User: The target is an MBL fold metallo-hydrolase from Alphaproteobacteria.

Target sequence: MDDRKQALLTERRARRFSRRWLLRGLGLVGLGSGAFALTPARSNSYYDGPVSDHFDGVRFFNPGGNNPEGFGRFLKWQLTSRAEAWPATFAPQADMMPKLSAEIQGNVQVTAIGHASFLCQTGGCNILIDPVYAERASPVRFAGPKRVNAPGIAFEALPQIHAVIVTHNHYDHMDVGTLKRLWQRDNPRFITPLGNDTILRDEVGAIEVVALDWDQGMTVAYAANSGAAIEIIAVPTQHWSARGTRDRMHALWASFIVKNGSTTVYAVGDSGFGDGRTFQHVRTRHPKIQLALLPIGAYEPRWFMSTQHMNPAEAVAAFQLCGAERALGHHWGTFQLTNEAIDAPPKALALALQASGIAVDRFVPSWPGVKVQAGIMRIKDW

Starting minibinder: SFTDTIEETEDGYDATVRITYPPDPDDPDGSSRTRDLRVIVNQLLFMRVTRDDGRVYERFGNHLAI

Predicted complex (target, then binder):
């Protein structure tokens, strides 16, 4: 037995363990009054970058904003309320599914896959947003919300995927099983907010991943016809992150802008409404949004969900604040995450649009297989 | 009413909860019920609820991360 080799291996394990324990110990040590200045803060599991107006060195947070409810309030929700029953399978009736205006021809096509998953195709570049093909939005296969409808595009029917956007690390948006399948099939670039790159490298594999802060972007391709840059830009939104009990707020969340030249698509992902500041911020930086993908589900009970999720009335307010010409409403009808009935979101959306004097064909519920186009060129203007 | 005591554990949470539920809607003559619950949540958000009558319920806590 080589005692020197064993000692080196033990020392390397002890150094790696001590470094991890030191970082975790910085976050775990309780306060003693005499040692407060020397007590290190609890460390972040995923990210070691500089502090900012939304990162305190340990956790990300919403600037001036509403942060998620705590575990005690979660227990109250789970133990004292009843969710509406969902059917085992669901397809909406045609009268709850108005078509988005058909007069617009564009250079960006968006296809709904279901829940918050979209395929965006532009200039020969195929981009997935929050792809989830798992049967359950869950870290485990045997429990958690089960999908009640098929994806709008079968996985095997997907074109070659060049880029994948993951807006945040919740299981209904970051499906590492799906991402591993995409990596093995197409080796796309992964684009995600700060800290999620650590999760994706650990769970998916040796991927090409770019971690973006809010208001940072990158060019992912050049359009085949025009040569215009195809850009993906992370933008602020009011949400949160966790994959377990010890990593709450350890990775950034974002909405994303997809641009092809002057055509802009705004993929919100998940967001609470707050005071509307994130939607105003996005409009200021990206003033000509042709299509917004806005969440309209996962919003009851309001006393718990409102800090992280909009209801349809708030989504209509966000639509007005961001200035989008048209919108698709997502995050409903596929996974039961919260208390509202499966068909409540499209009904409430139609009522909120009527109450606001907005034509119902400007903001329609998304459904698996729906395709829409976005662009600035109109056929009649040629 | 709802009261709780929550302890952070190595793997997650261990909570003791007392809840007074409204009368059962299927029994309109029924009274409010009080339950003492123990709730254990592991690192994967798996939640195990033990009632004071010994019944056990298990849920995936995906709802912790929405």
């Amino acid at each position: 037995m080589d005692d020197r080799k064993q000692a080196l291996l033990t020392e390397r394990r002890a150094r790696r363990f001590s470094r991890r324990w030191l970082l975790r110990g910085l976050g775990l040590v309780g306060l003693g009054s005499g040692a407060f200045a020397l007590t290190p803060a609890r460390s972040n599991s995923y990210y070691d970058g500089p502090v900012s107006d939304h990162f305190d060195g340990v956790r990300f947070f919403n600037p001036g904003g509403n942060n998620p409810e705590g575990f005690g309030r979660f227990l109250k929700w789970q133990l004292t309320s009843r969710a509406e029953a969902w059917p085992a399978t669901f397809a909406p009736q045609a009268d709850m599914m108005p078509k988005l205006s058909a007069e617009i021809q564009g250079n960006v096509q968006v296809t709904a896959i279901g829940h918050a998953s979209f395929l965006c195709q532009t200039g020969g570049c195929n981009i997935l947003i929050d792809p989830v093909y798992a049967e359950r939005a869950s870290p485990v296969r045997f429990a958690g919300p089960k999908r009640v409808n098929a994806p709008g595009i079968a996985f095997e029917a997907l074109p070659q995927i060049h880029a994948v956007i993951v807006t945040h690390n919740h299981y209904d948006h970051m499906d590492v099983g799906t991402l591993k399948r995409l990596w093995q099939r197409d080796n796309p670039r992964f684009i995600t907010p700060l800290g999620n790159d650590t999760i994706l490298r650990d769970e998916v594999g040796a991927i090409e991943v770019v971690a973006l802060d809010w208001d940072q972007g990158m060019t992912v391709a050049y359009a085949a016809n025009s040569g215009a840059a195809i850009e993906i830009i992370a933008v602020p939104t009011q949400h949160w992150s966790a994959r377990g009990t010890r990593d709450r707020m350890h990775a950034l969340w974002a909405s994303f802008i997809v641009k092809n030249g002057s055509t802009t698509v705004y993929a919100v992902g998940d967001s609470g409404f707050g005071d509307g500041r994130t939607f105003q911020h996005v409009r200021t930086r990206h003033p000509k949004i042709q299509l917004a993908l806005l969440p309209i589900g996962a919003y009851e009970p309001r006393w718990f969900m409102s800090t992280q999720h909009m209801n349809p009335a708030e989504a209509v307010a966000a639509f007005q604040l961001c200035g989008a010409e048209r919108a698709l409403g997502h995050h409903w009808g596929t996974f039961q995450l919260t208390n509202e009935a499966i068909d409540a979101p499209p009904k409430a959306l139609a009522l909120a649009l009527q109450a606001s004097g907005i034509a119902v064909d400007r903001f329609v519920p998304s459904w698996p297989g729906v395709k829409v186009q976005a662009g600035i060129m109109r056929i009649k203007d040629w | 009413s709802f009261t709780d005591t929550i302890e952070e554990t190595e793997d997650g949470y261990d909570a003791t909860v007392r809840i007074t539920y409204p009368p059962d809607p299927d029994d309109p003559d029924g009274s409010s019920r009080t339950r003492d619950l123990r709730v254990i949540v592991n690192q994967l958000l798996f939640m195990r609820v033990t009632r004071d009558d010994g019944r056990v319920y298990e849920r995936f806590g995906n709802h912790l991360a929405i």

All structures and binding effects here are computed estimates, untested by experiment.

What happens with binder mutations Phe2 to Val, Tyr21 to Phe and Leu64 to Tyr?

Advisor: This mutant is predicted to bind more weakly, so the starting design stays. Phe2, on the first strand, originally lies against target Leu75 and Lys76, Tyr21 grazes target Leu79, and loop residue Leu64 meets target Phe71 and Phe74. Valine may be too short to replace Phe2, but the mutant has no reliable placement to confirm that.

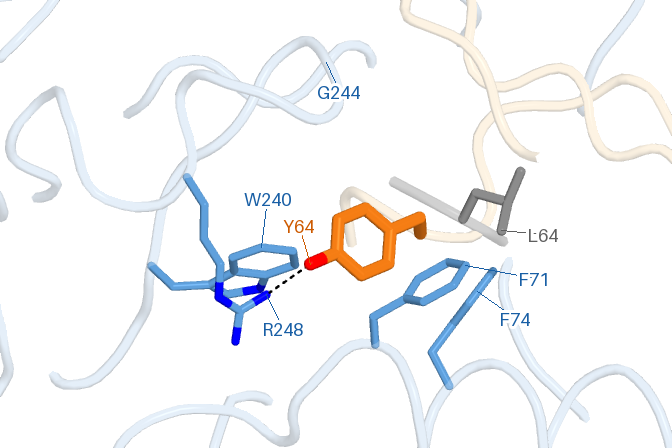
Binder Leu64 to Tyr near target Phe71, Phe74 and Trp240, with the old side chain gray, the new orange and target residues blue. In every panel, a dashed line is a polar contact in that particular model; the discussion ignores those that don't recur across predictions.

User: What about Tyr13 to Leu with Leu64 to Phe?

Advisor: It is a far poorer predicted binder. Tyr13, on the second strand, normally contacts target Phe71 and Thr245. Losing its ring or enlarging residue 64 could disturb the fit, though the new contacts are uncertain.

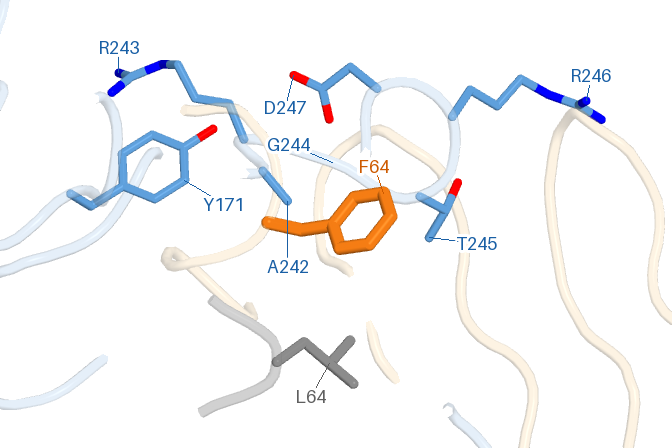
Binder Leu64 to Phe, overlaid on the earlier pose, near target Tyr171, Ala242 and Arg243.

User: And Met47 to Arg with Leu64 to Phe?

Advisor: The pair is predicted to diminish binding sharply. Met47, on the fourth strand, skims target Phe74 and Leu75, greasy neighbors for a charged arginine. Again no dependable pose emerges. Every aromatic tried at 64 accompanies a loss, but always alongside other mutations.

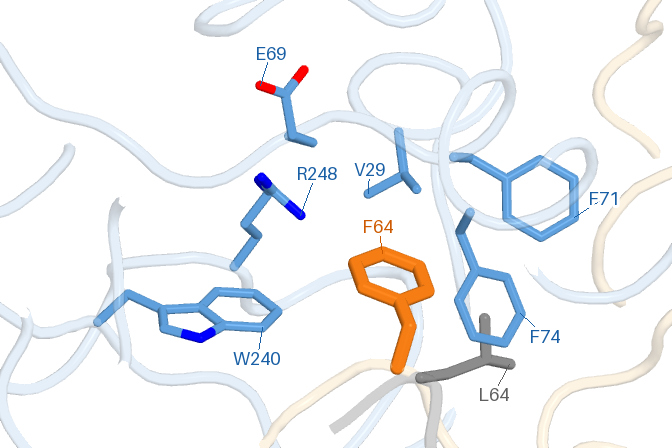
Binder Leu64 to Phe near target Phe71, Phe74 and Arg248.

User: How do Glu10 to Tyr and Leu45 to Tyr fare?

Advisor: Predicted binding is much weaker. In the starting design, Glu10's backbone hydrogen-bonds to target Arg246, and Leu45 rests against target Gly244. Bulky rings might crowd this target loop, although the mutant's position is unresolved.

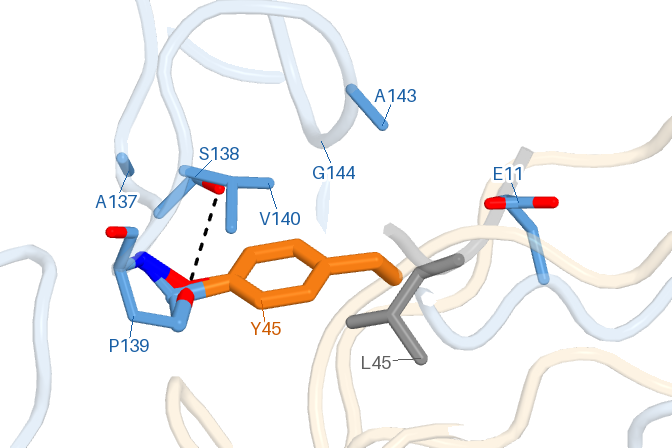
Binder Leu45 to Tyr near target Ser138, Pro139 and Val140.

User: What about Phe2 to Tyr, Asp11 to Glu and Gly61 to Leu?

Advisor: This mutant is predicted to bind more tightly and becomes the running best. The binder shifts, and residue 2 moves from target Leu75 and Lys76 to Lys76, Leu79 and Thr80. Leu61 reaches target Phe71 and Phe74, where glycine made no lasting contact, plausibly burying more hydrophobic surface. Glu11 has no stable partner, whereas aspartate brushed target Thr245 and Arg246. No single mutation can take the credit.

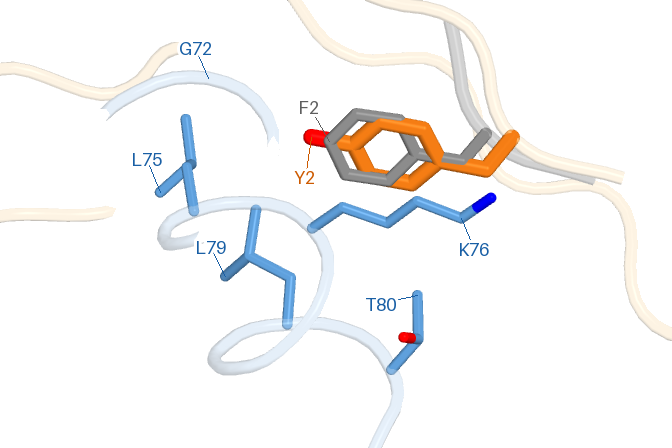
Binder Phe2 to Tyr beside target Lys76, Leu79 and Thr80.

User: From there, Phe60 to His and His63 to Glu?

Advisor: These are predicted to boost binding, and both carry forward. Loop residue Glu63 keeps histidine's contacts with target Phe71, Phe74 and Trp240 and adds a salt bridge to target Arg248, a likely benefit. Residue 60 trades target Val140 for Pro139 while retaining Ala143, and binder Phe46 now settles against target Val140, Phe142 and Ala143.

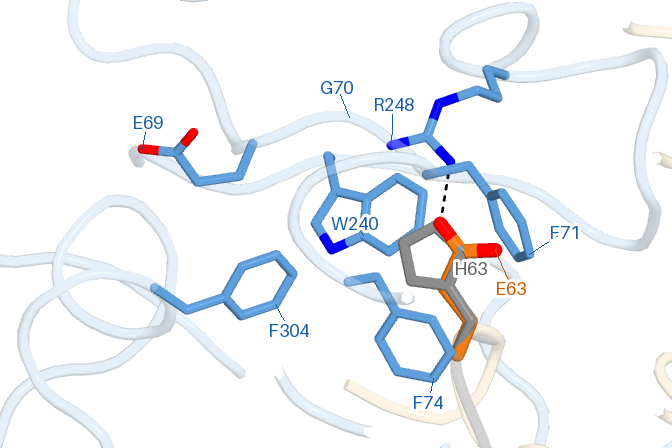
Binder His63 to Glu near target Phe71, Trp240 and Arg248.

User: And Asn42 to Asp with Gln43 to Ser?

Advisor: The result is a better predicted binder and the new running best. Both old residues only grazed target Thr245. Asp42, on the third strand, forms a salt bridge with target Lys5, while Ser43 lightly contacts target Leu9, Arg16 and Thr245. The new charge pairing may explain the gain, although binder Glu10 loses its salt bridge to target Arg246.

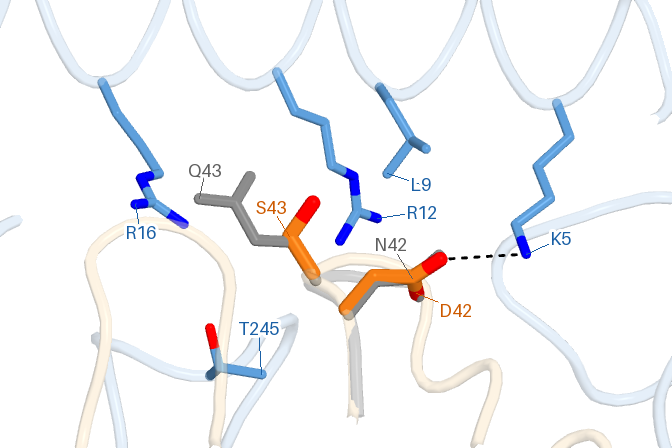
Binder Asn42 to Asp and Gln43 to Ser near target Lys5, Arg16 and Thr245, with the old binder overlaid on the new pose.

User: What do Glu11 to Leu, Tyr13 to Ile and Ala65 to Ile do?

Advisor: They are predicted to diminish binding greatly. In the running best, Glu11 has a salt bridge to target Arg13 and a backbone hydrogen bond to target Thr245; leucine loses both. Ile13 keeps target Phe71 but loses Thr245. Residue 65 spreads from target Asp172 to neighbors including Tyr171 and Leu337, yet the binder shifts and gives up contacts along the target's helix at Leu75, Leu79 and Thr80.

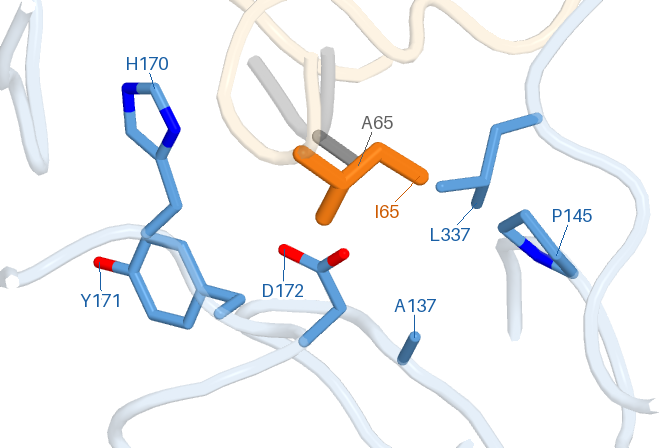
Binder Ala65 to Ile near target Tyr171, Asp172 and Leu337.

User: How about Tyr2 to Trp and Val17 to Ile?

Advisor: This mutant is a poorer predicted binder. Trp2 adds contact with target Leu75 but lacks the hydrogen bond Tyr2 makes to target Lys76's backbone. Ile17, though larger than valine, sits more loosely against target Leu79. Either loss could matter.

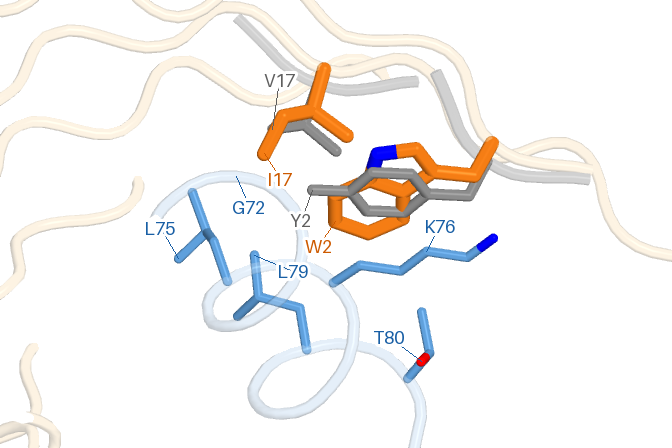
Binder Tyr2 to Trp and Val17 to Ile near target Leu75, Lys76 and Leu79.

User: And Val17 to Tyr, Val39 to Leu and Val41 to Ile?

Advisor: Predicted binding is far weaker. These strand positions still meet target Leu79, Leu75 and Phe71, respectively, so the contacts do not explain the drop. Larger side chains may simply fit less comfortably.

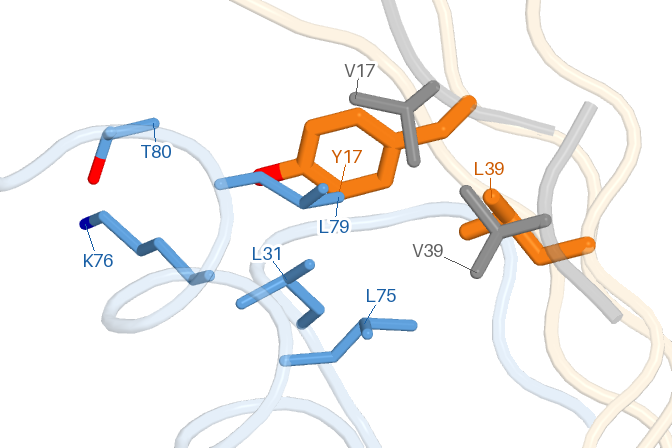
Binder Val17 to Tyr and Val39 to Leu near target Leu75 and Leu79.

User: What about Ala15 to Phe, Leu44 to Lys and Val49 to Glu?

Advisor: The mutant is predicted to bind much more weakly. Loop residue Leu44 normally nestles among target Leu8, Leu9, Arg12 and Val140, a greasy, positively charged setting that probably disfavors lysine. Ala15 and Val49 only skim target Leu75 and Leu79, respectively. Without a trustworthy mutant pose, the cause stays open.

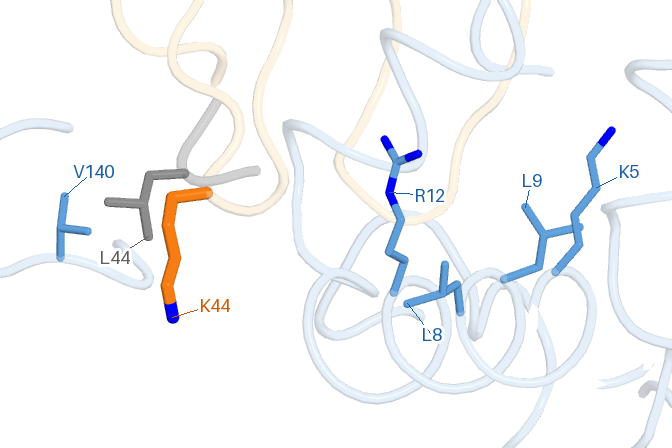
Binder Leu44 to Lys among target Leu8, Leu9, Arg12 and Val140.

User: And Leu44 to Ile, Phe46 to Tyr and Met47 to Glu?

Advisor: It is a much poorer predicted binder. Ile44 leaves the target's Leu8 helix and only brushes Pro139 and Val140. Tyr46 loses target Lys5 and Val140 and loosens against Phe142 and Ala143, while Glu47 gives up methionine's contact with target Leu79. Altered branching and added polarity seem to spoil a close hydrophobic fit.

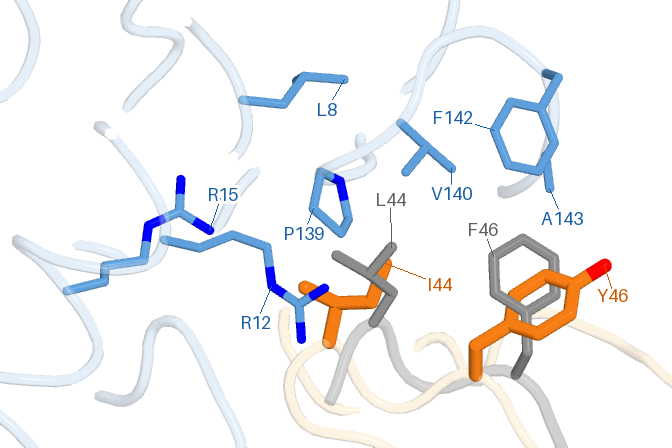
Binder Leu44 to Ile and Phe46 to Tyr near target Leu8, Val140 and Phe142.

User: What about Tyr2 to Phe with Ala65 to Val?

Advisor: Together they are predicted to diminish binding severely. Phe2 stays against the target helix but has no hydroxyl, and the hydrogen bond to target Lys76 disappears. Val65 moves from target Asp172 to Tyr171 and Ala242. Gains elsewhere, including a salt bridge from binder Glu58 to target Lys5, apparently do not compensate.

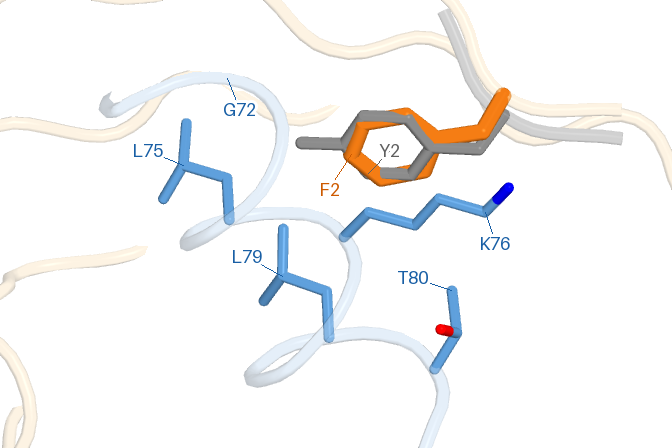
Binder Tyr2 to Phe beside target Lys76, Leu79 and Thr80.

User: Which design is best overall, and what does this target want?

Advisor: The best carries Tyr2, Glu11, Asp42, Ser43, His60, Leu61 and Glu63. It is predicted to bind far more tightly than the start, with a confidently modeled interface.

Final sequence: SYTDTIEETEEGYDATVRITYPPDPDDPDGSSRTRDLRVIVDSLLFMRVTRDDGRVYERHLNELAI

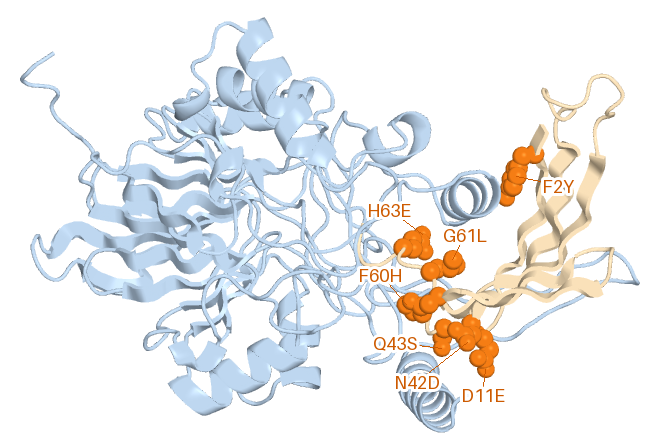
The final complex, with the target pale blue, the binder pale orange and side chains changed from the start as orange spheres.

The predictions favor hydrophobic cover for the target helix spanning Phe71 to Thr80, supplied by binder Tyr13, Met47, Leu61 and compact valines at 17, 39 and 41, with Tyr2 adding a hydrogen bond. Binder Leu44 and Phe46 suit the patch around target Leu8 and Val140. At the binder's tail, Leu64 and Ile66 combine hydrophobic contacts with backbone hydrogen bonds, including those to target Tyr171 and Trp240, respectively. Acidic residues at binder 11, 42 and 63 complement target Arg13, Lys5 and Arg248.

Although mutations always come in groups, the predictions argue against enlarging those valines or Ala65, placing aromatics at 64, putting charges at 44 or 47, and replacing Tyr2.